Client: The site I care about on this target is the face of two helices and the loop beside them. It is greasy along the middle, with I56, I59, A60, F63, V78, V79, V82 and I86, and edged with charge, including E49, E52, K53, K55 and D83. A binder has to cover the grease without burying charge that finds no partner. The target is the serine–tRNA ligase of an unclassified Bacteroidota bacterium, perhaps one domain of it.
Target sequence: MEQLVNSIITKSKKLVKDRQKLLEENEQLKVQIQDLKQGKSLNKIRIDELLEKQKIQQIAGVFGKEEKKTSLRKIDEVVREVDRCIALLNT
Starting binder, a 65-residue minibinder: SMTPEEREEKREAALGIAAATILFSKHGSEASDRFVERVMREASKMSPEKQEIVREAFERVEKAL

Consultant: Structures and binding effects alike are computed here, judged from how a model rates each interface, and nothing is measured. The starting binder has no pose the model trusts, so its residues can't yet be matched to target residues.

Client: Trial 1 is K10R/V39A. What do those residues do?

Consultant: K10 is on the binder's helix 1 and V39 on helix 2, and neither has a dependable contact to lose. The pair comes out behind in the prediction, so the starting binder remains the working design. The variant has no trusted pose either. K10R keeps the positive charge and V39A trims a greasy side chain, but nothing shows which matters.

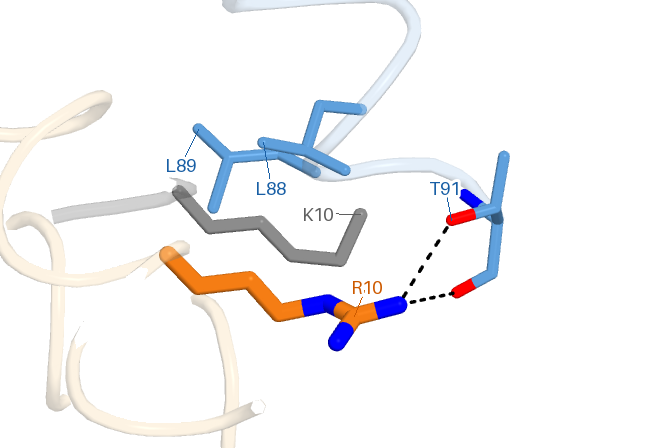
Close-up of K10R near target residues L88, L89 and T91, with the old side chain in gray, the new one in orange and the target in blue. In every panel, a dashed line is a polar contact in that particular model; the text counts only contacts that most of the models share.

Client: Trial 2 takes the same starting binder and makes I17A/R60Q.

Consultant: I17 is on helix 1 and R60 on helix 3, again with no reliable contacts. This double substitution is predicted to impair binding, and it is not kept. No dependable pose appears. One substitution removes greasy bulk and the other a positive charge, and either loss could plausibly hurt; the trial can't separate them.

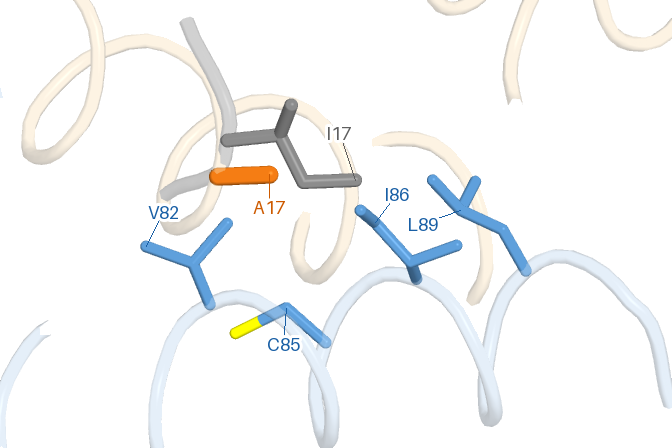
Close-up of I17A near target residues V82, C85, I86 and L89.

Client: Trial 3 is gentler: M46L/V61I, each a swap of one greasy side chain for another.

Consultant: M46 is in a loop and V61 on helix 3, their partners still unknown. The variant is expected to be a weaker binder than the working design, which stays unchanged. With the pose still unresolved, the contacts offer no explanation.

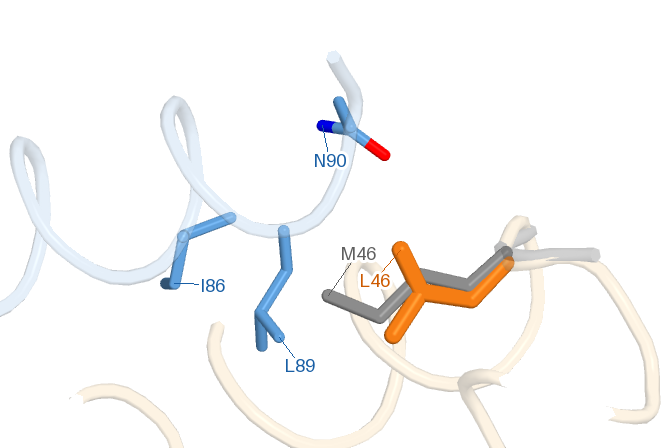
Close-up of M46L near target residues I86, L89 and N90.

Client: Trial 4 is R11Y/E12D, side by side on helix 1. The first swaps a positive charge for an aromatic ring, and the second shortens an acid.

Consultant: Neither old residue has an identifiable partner. In the prediction this one comes out level with the working design, so there is no case for carrying it forward. The model still settles on no pose, and the contacts can't say whether both changes are neutral or offset each other.

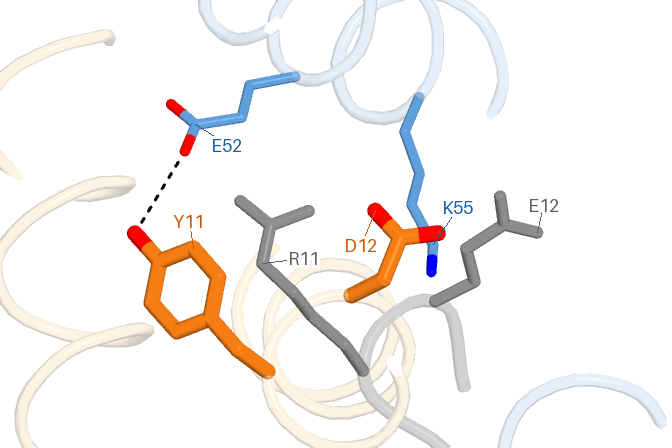
Close-up of R11Y and E12D near target residues E52 and K55.

Client: Trial 5 moves to the other end of the binder with K50Y/L65K.

Consultant: K50 is on helix 3 and L65 is the final residue, in a loop. Neither has an assigned contact. Together the substitutions are predicted to impair binding, and the starting binder stays in place. One takes away a positive charge and the other adds one where there was a greasy side chain, but without a credible pose the cause stays open.

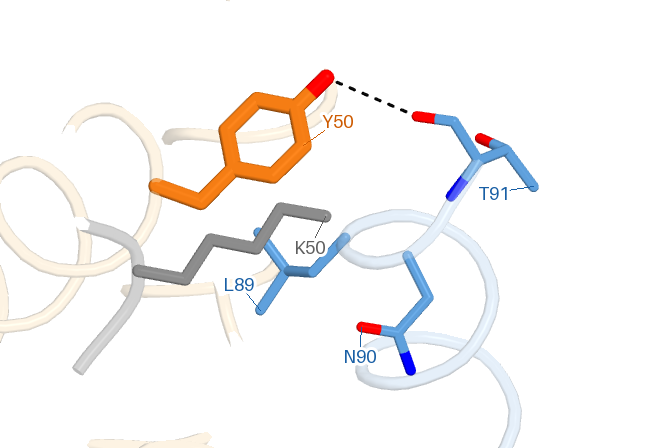
Close-up of K50Y near target residues L89, N90 and T91.

Client: Trial 6 returns to helix 1 with K10H/A14W.

Consultant: Both old residues still lack a dependable contact. The variant comes out behind in the prediction and is set aside. Tryptophan is far bulkier than alanine and may not fit, but histidine arrives with it and no trusted pose forms, so that is only a possibility.

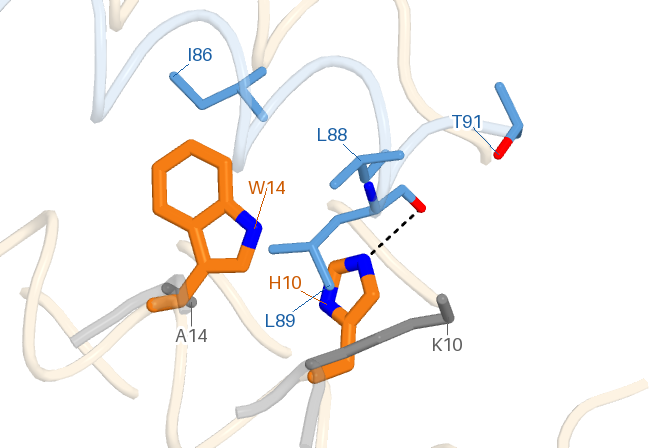
Close-up of K10H and A14W near target residues I86, L88, L89 and T91.

Client: Trial 7 is a single substitution, L15F, on helix 1.

Consultant: L15 has no reliable contact beforehand. The change is predicted to improve binding by a large margin, and L15F becomes the working design. The model now commits to a pose, with F15 against the target's E52, K55 and I56. The likely reason is size: the ring offers more greasy surface than leucine. Since nothing else changes, the gain belongs to this substitution.

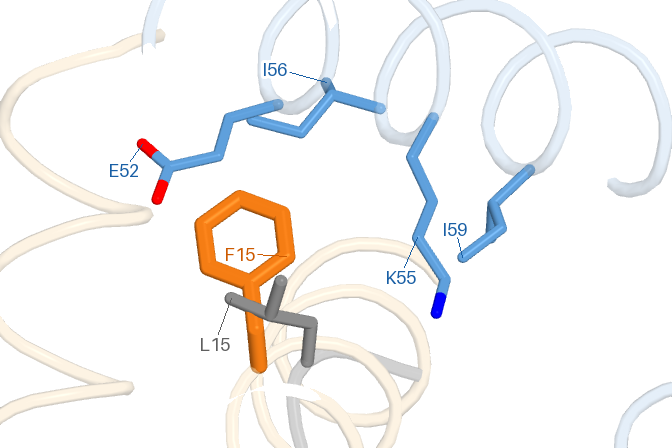
Close-up of L15F near target residues E52, K55, I56 and I59.

Client: With a pose in hand, trial 8 makes I17E/L23K on the new working design.

Consultant: I17 lies against the target's V82, C85 and I86, and L23 against I56, I59 and A60. The double change is expected to be a far weaker binder, so the working design stands. The trusted pose is gone, and with it both sets of contacts. Putting charge into two greasy patches probably costs more than it returns, though the two effects can't be divided.

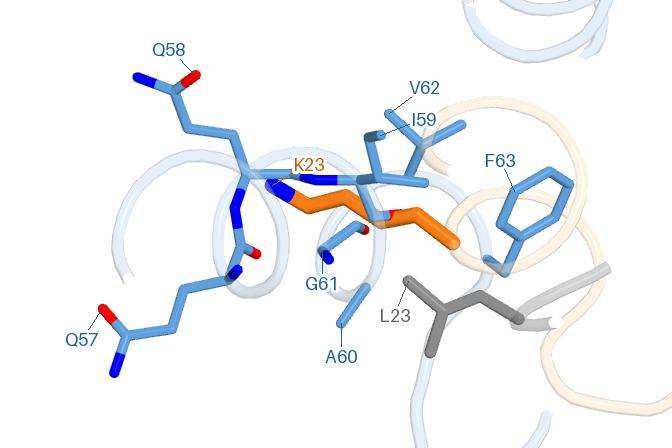
Close-up of L23K, laid onto the earlier design's pose, near target residues Q57, Q58, I59, A60, G61, V62 and F63.

Client: Trial 9 is K10L/L23H.

Consultant: K10 hydrogen-bonds to the target's T91 and to the backbone of L88, and also rests on L89. L23 sits on I56, I59 and A60. This pair falls far behind in the prediction and is dropped. No dependable contact survives at either position. Leucine can't replace lysine's hydrogen bonds, and histidine is more polar than the leucine it replaces; either may contribute.

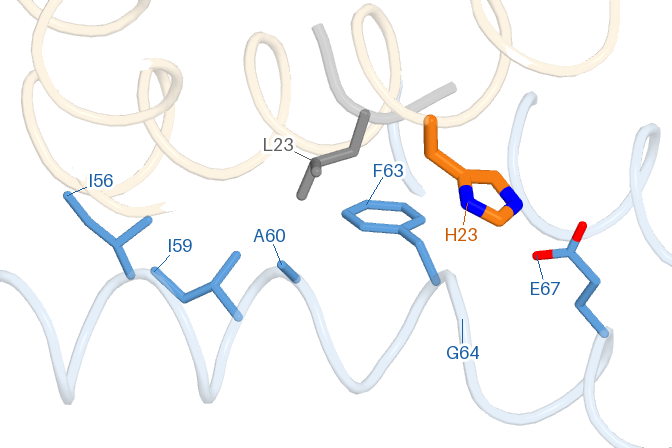
Close-up of L23H near target residues I56, I59, A60, F63, G64 and E67.

Client: Trial 10 is F15V/L23P.

Consultant: F15 covers the target's E52, K55 and I56, while L23 keeps its place over I56, I59 and A60. Binding is predicted to be badly impaired, and the working design holds. The pose is lost. Valine is much smaller than phenylalanine, and proline disrupts helices, so both are plausible culprits.

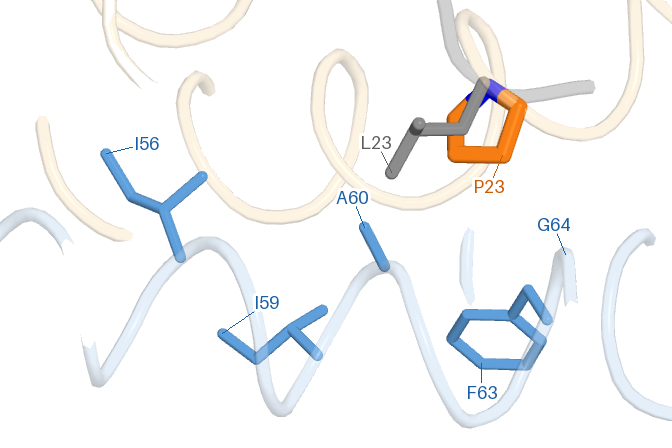
Close-up of L23P near target residues I56, I59, A60, F63 and G64.

Client: Trial 11 keeps everything greasy but makes it larger: A13L/L23F.

Consultant: A13 touches the target's C85, and L23 again meets I56, I59 and A60. The prediction puts this variant far behind, so it isn't adopted. Neither new side chain has a trusted contact. Both are bulkier than what they replace, so crowding is a fair inference, at one position or both.

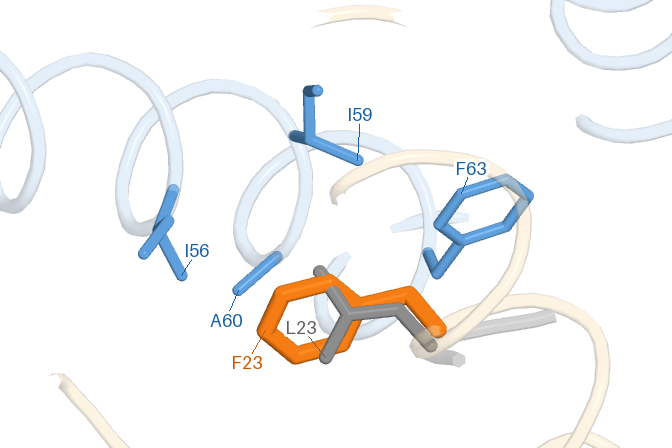
Close-up of L23F near target residues I56, I59, A60 and F63.

Client: Trial 12 is A43L/L65Q.

Consultant: A43, on helix 2, has no lasting contact with the target, and L65 rests on I56. The pair comes out ahead in the prediction and becomes the working design. L43 still finds no lasting partner, and Q65 only grazes I56. Elsewhere V39 and M46 reach I86, while K10 loses its hydrogen bonds to T91 and the backbone of L88. Those shifts point both ways and don't explain the gain.

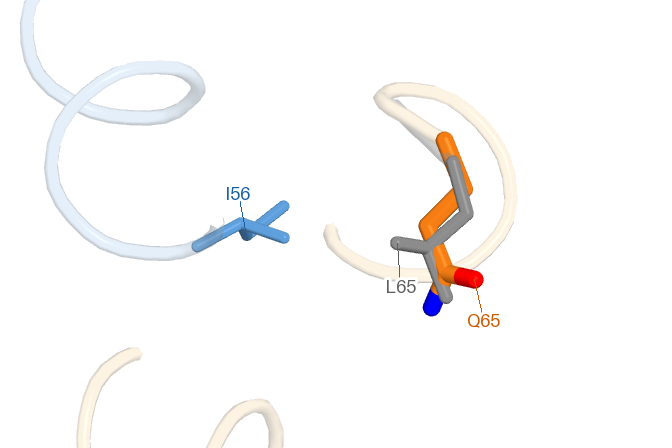
Close-up of L65Q near target residue I56.

Client: Trial 13 builds on that with S32T/Q65M.

Consultant: S32, on helix 2, skims the target's F63, and Q65 has its slight touch on I56. The variant is predicted to bind about as well as the working design, which is retained. T32 and M65 both make fuller contact with those same residues, and V61 gains I56, but F24 lets go of V79 and M46 of I86. The gains and losses may roughly cancel.

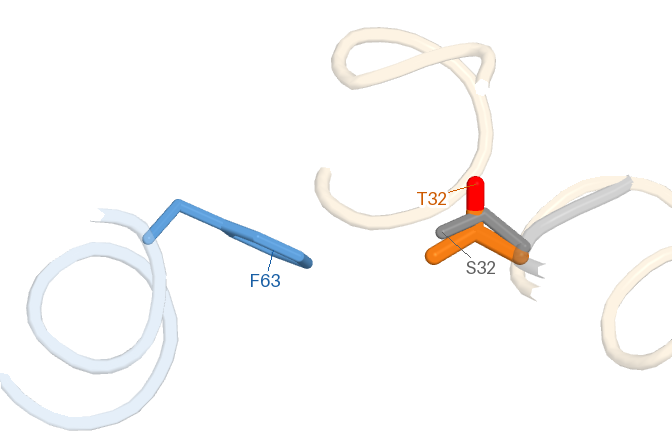
Close-up of S32T near target residue F63.

Client: Trial 14 is M46L/A64L, so M46L comes back in new company.

Consultant: M46 lies on the target's I86 and L89, and A64, on helix 3, has only a light touch on K53 and I56. This variant is expected to be a stronger binder, and both substitutions are carried forward. L46 keeps L89 but gives up I86, while L64 spreads over E49, E52, K53 and I56. K10 regains its hydrogen bonds to T91 and the backbone of L88, and K50 gains one to the backbone of T91. The larger side chain at 64 is the likelier help, but no variant tests it alone.

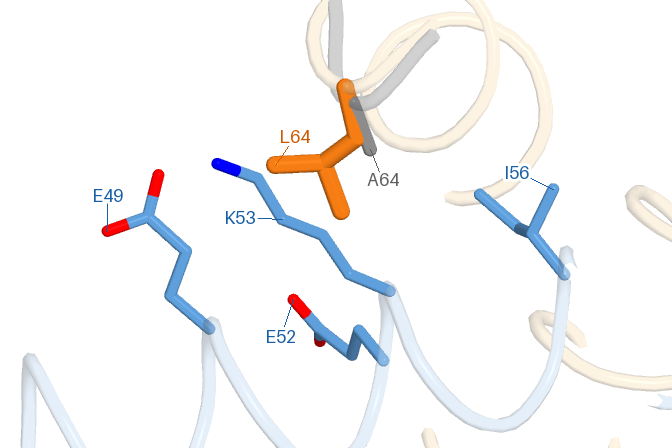
Close-up of A64L near target residues E49, E52, K53 and I56.

Client: Trial 15 is L23I/K50T.

Consultant: L23 has its usual I56, I59 and A60, and K50 hydrogen-bonds to the backbone of L89 and T91 while resting on L89. The result is level with the working design in the prediction, so nothing changes hands. I23 keeps all three neighbours and adds F63, which suits a side chain of similar size and greasiness. T50 keeps only the contact with L89, and K10 loses its hydrogen bonds too. Why those losses cost so little isn't clear.

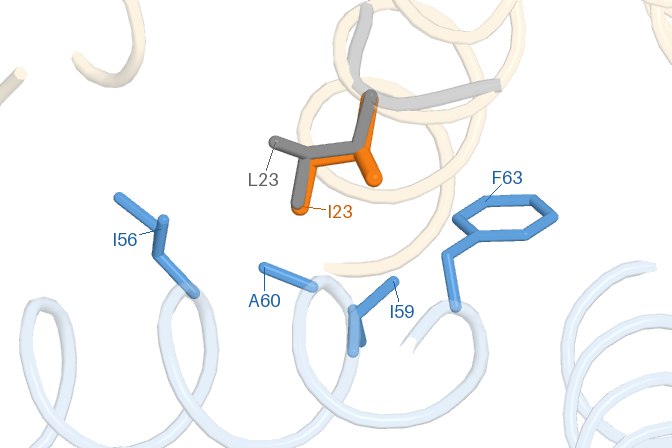
Close-up of L23I near target residues I56, I59, A60 and F63.

Client: Trial 16 is F24P alone, on helix 1.

Consultant: F24 fills a greasy pocket made by the target's F63, I75, V78 and V79. Its replacement is predicted to impair binding severely, and the working design is unchanged. P24 retains only F63, and I17, A20 and H27 each lose a contact. Proline lacks the aromatic ring and fits poorly within a helix, which probably accounts for much of the damage.

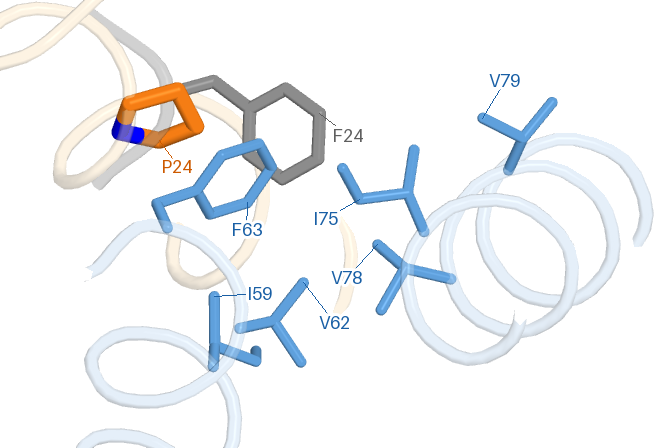
Close-up of F24P near target residues I59, V62, F63, I75, V78 and V79.

Client: Trial 17 is F15L/F24L, two rings exchanged for leucines.

Consultant: F15 covers E52, K55 and I56, and F24 covers F63, I75, V78 and V79. The variant is expected to be a far weaker binder and is not kept. The trusted pose disappears. Leucine offers less surface than phenylalanine, and restoring it at 15 undoes the substitution of trial 7; how much the change at 24 adds is unresolved.

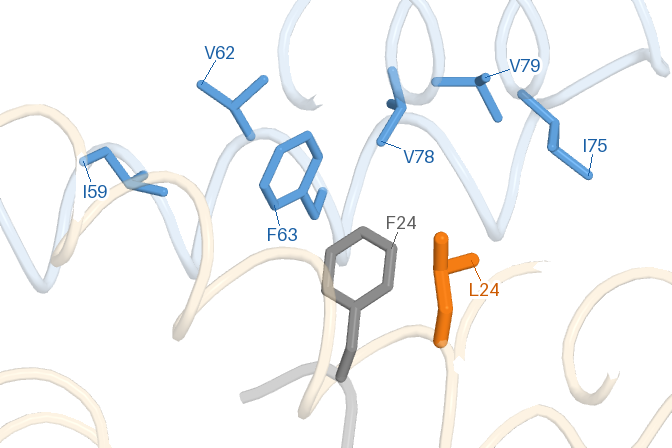
Close-up of F24L near target residues I59, V62, F63, I75, V78 and V79.

Client: Which design stands at the end, and how does it differ from the start?

Consultant: The one from trial 14, carrying L15F/A43L/L65Q/M46L/A64L. It is predicted to be a far stronger binder than the starting design, with a pose the model trusts.
Final binder: SMTPEEREEKREAAFGIAAATILFSKHGSEASDRFVERVMRELSKLSPEKQEIVREAFERVEKLQ

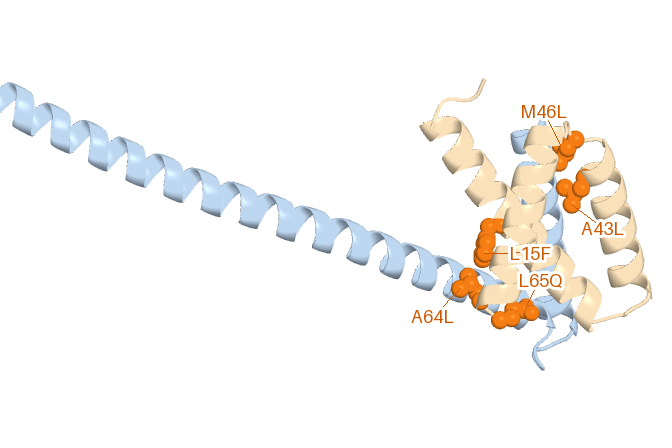
The whole final complex, with the target in pale blue, the binder in pale orange and the side chains changed from the start as orange spheres.

Client: So what does this target want from a binder?

Consultant: Above all, the predictions favor a greasy, well-fitted helix 1. Position 15 wants phenylalanine against E52, K55 and I56; that is the best-supported lesson, since L15F was tried alone. Position 24 also favors phenylalanine, in the pocket of F63, I75, V78 and V79. Proline there is costly by itself, while leucine was tested only alongside F15L.

Position 23 suits leucine, and isoleucine appears tolerated. Lysine, histidine, proline and phenylalanine all came with large predicted losses, though always beside another substitution. Position 17 favors isoleucine against V82, C85, I86 and L89, with the same caveat for alanine and glutamate. A13 sits close to C85, where a small side chain looks safer.

Around the edge, the predictions favor polar groups that have partners. K10 bonds with T91 and the backbone of L88, and arginine, histidine and leucine all fared worse there, each in a pair. R38 forms a salt bridge with the target's D83, and R60 one with E52. K50 also hydrogen-bonds, yet threonine cost nothing visible when paired with L23I. On helix 3, leucine at 64 looks useful for its reach over E49, E52, K53 and I56, while position 65 seems forgiving of glutamine or methionine.

What to avoid is charge facing the greasy centre, proline within helix 1, and smaller side chains where the two phenylalanines sit.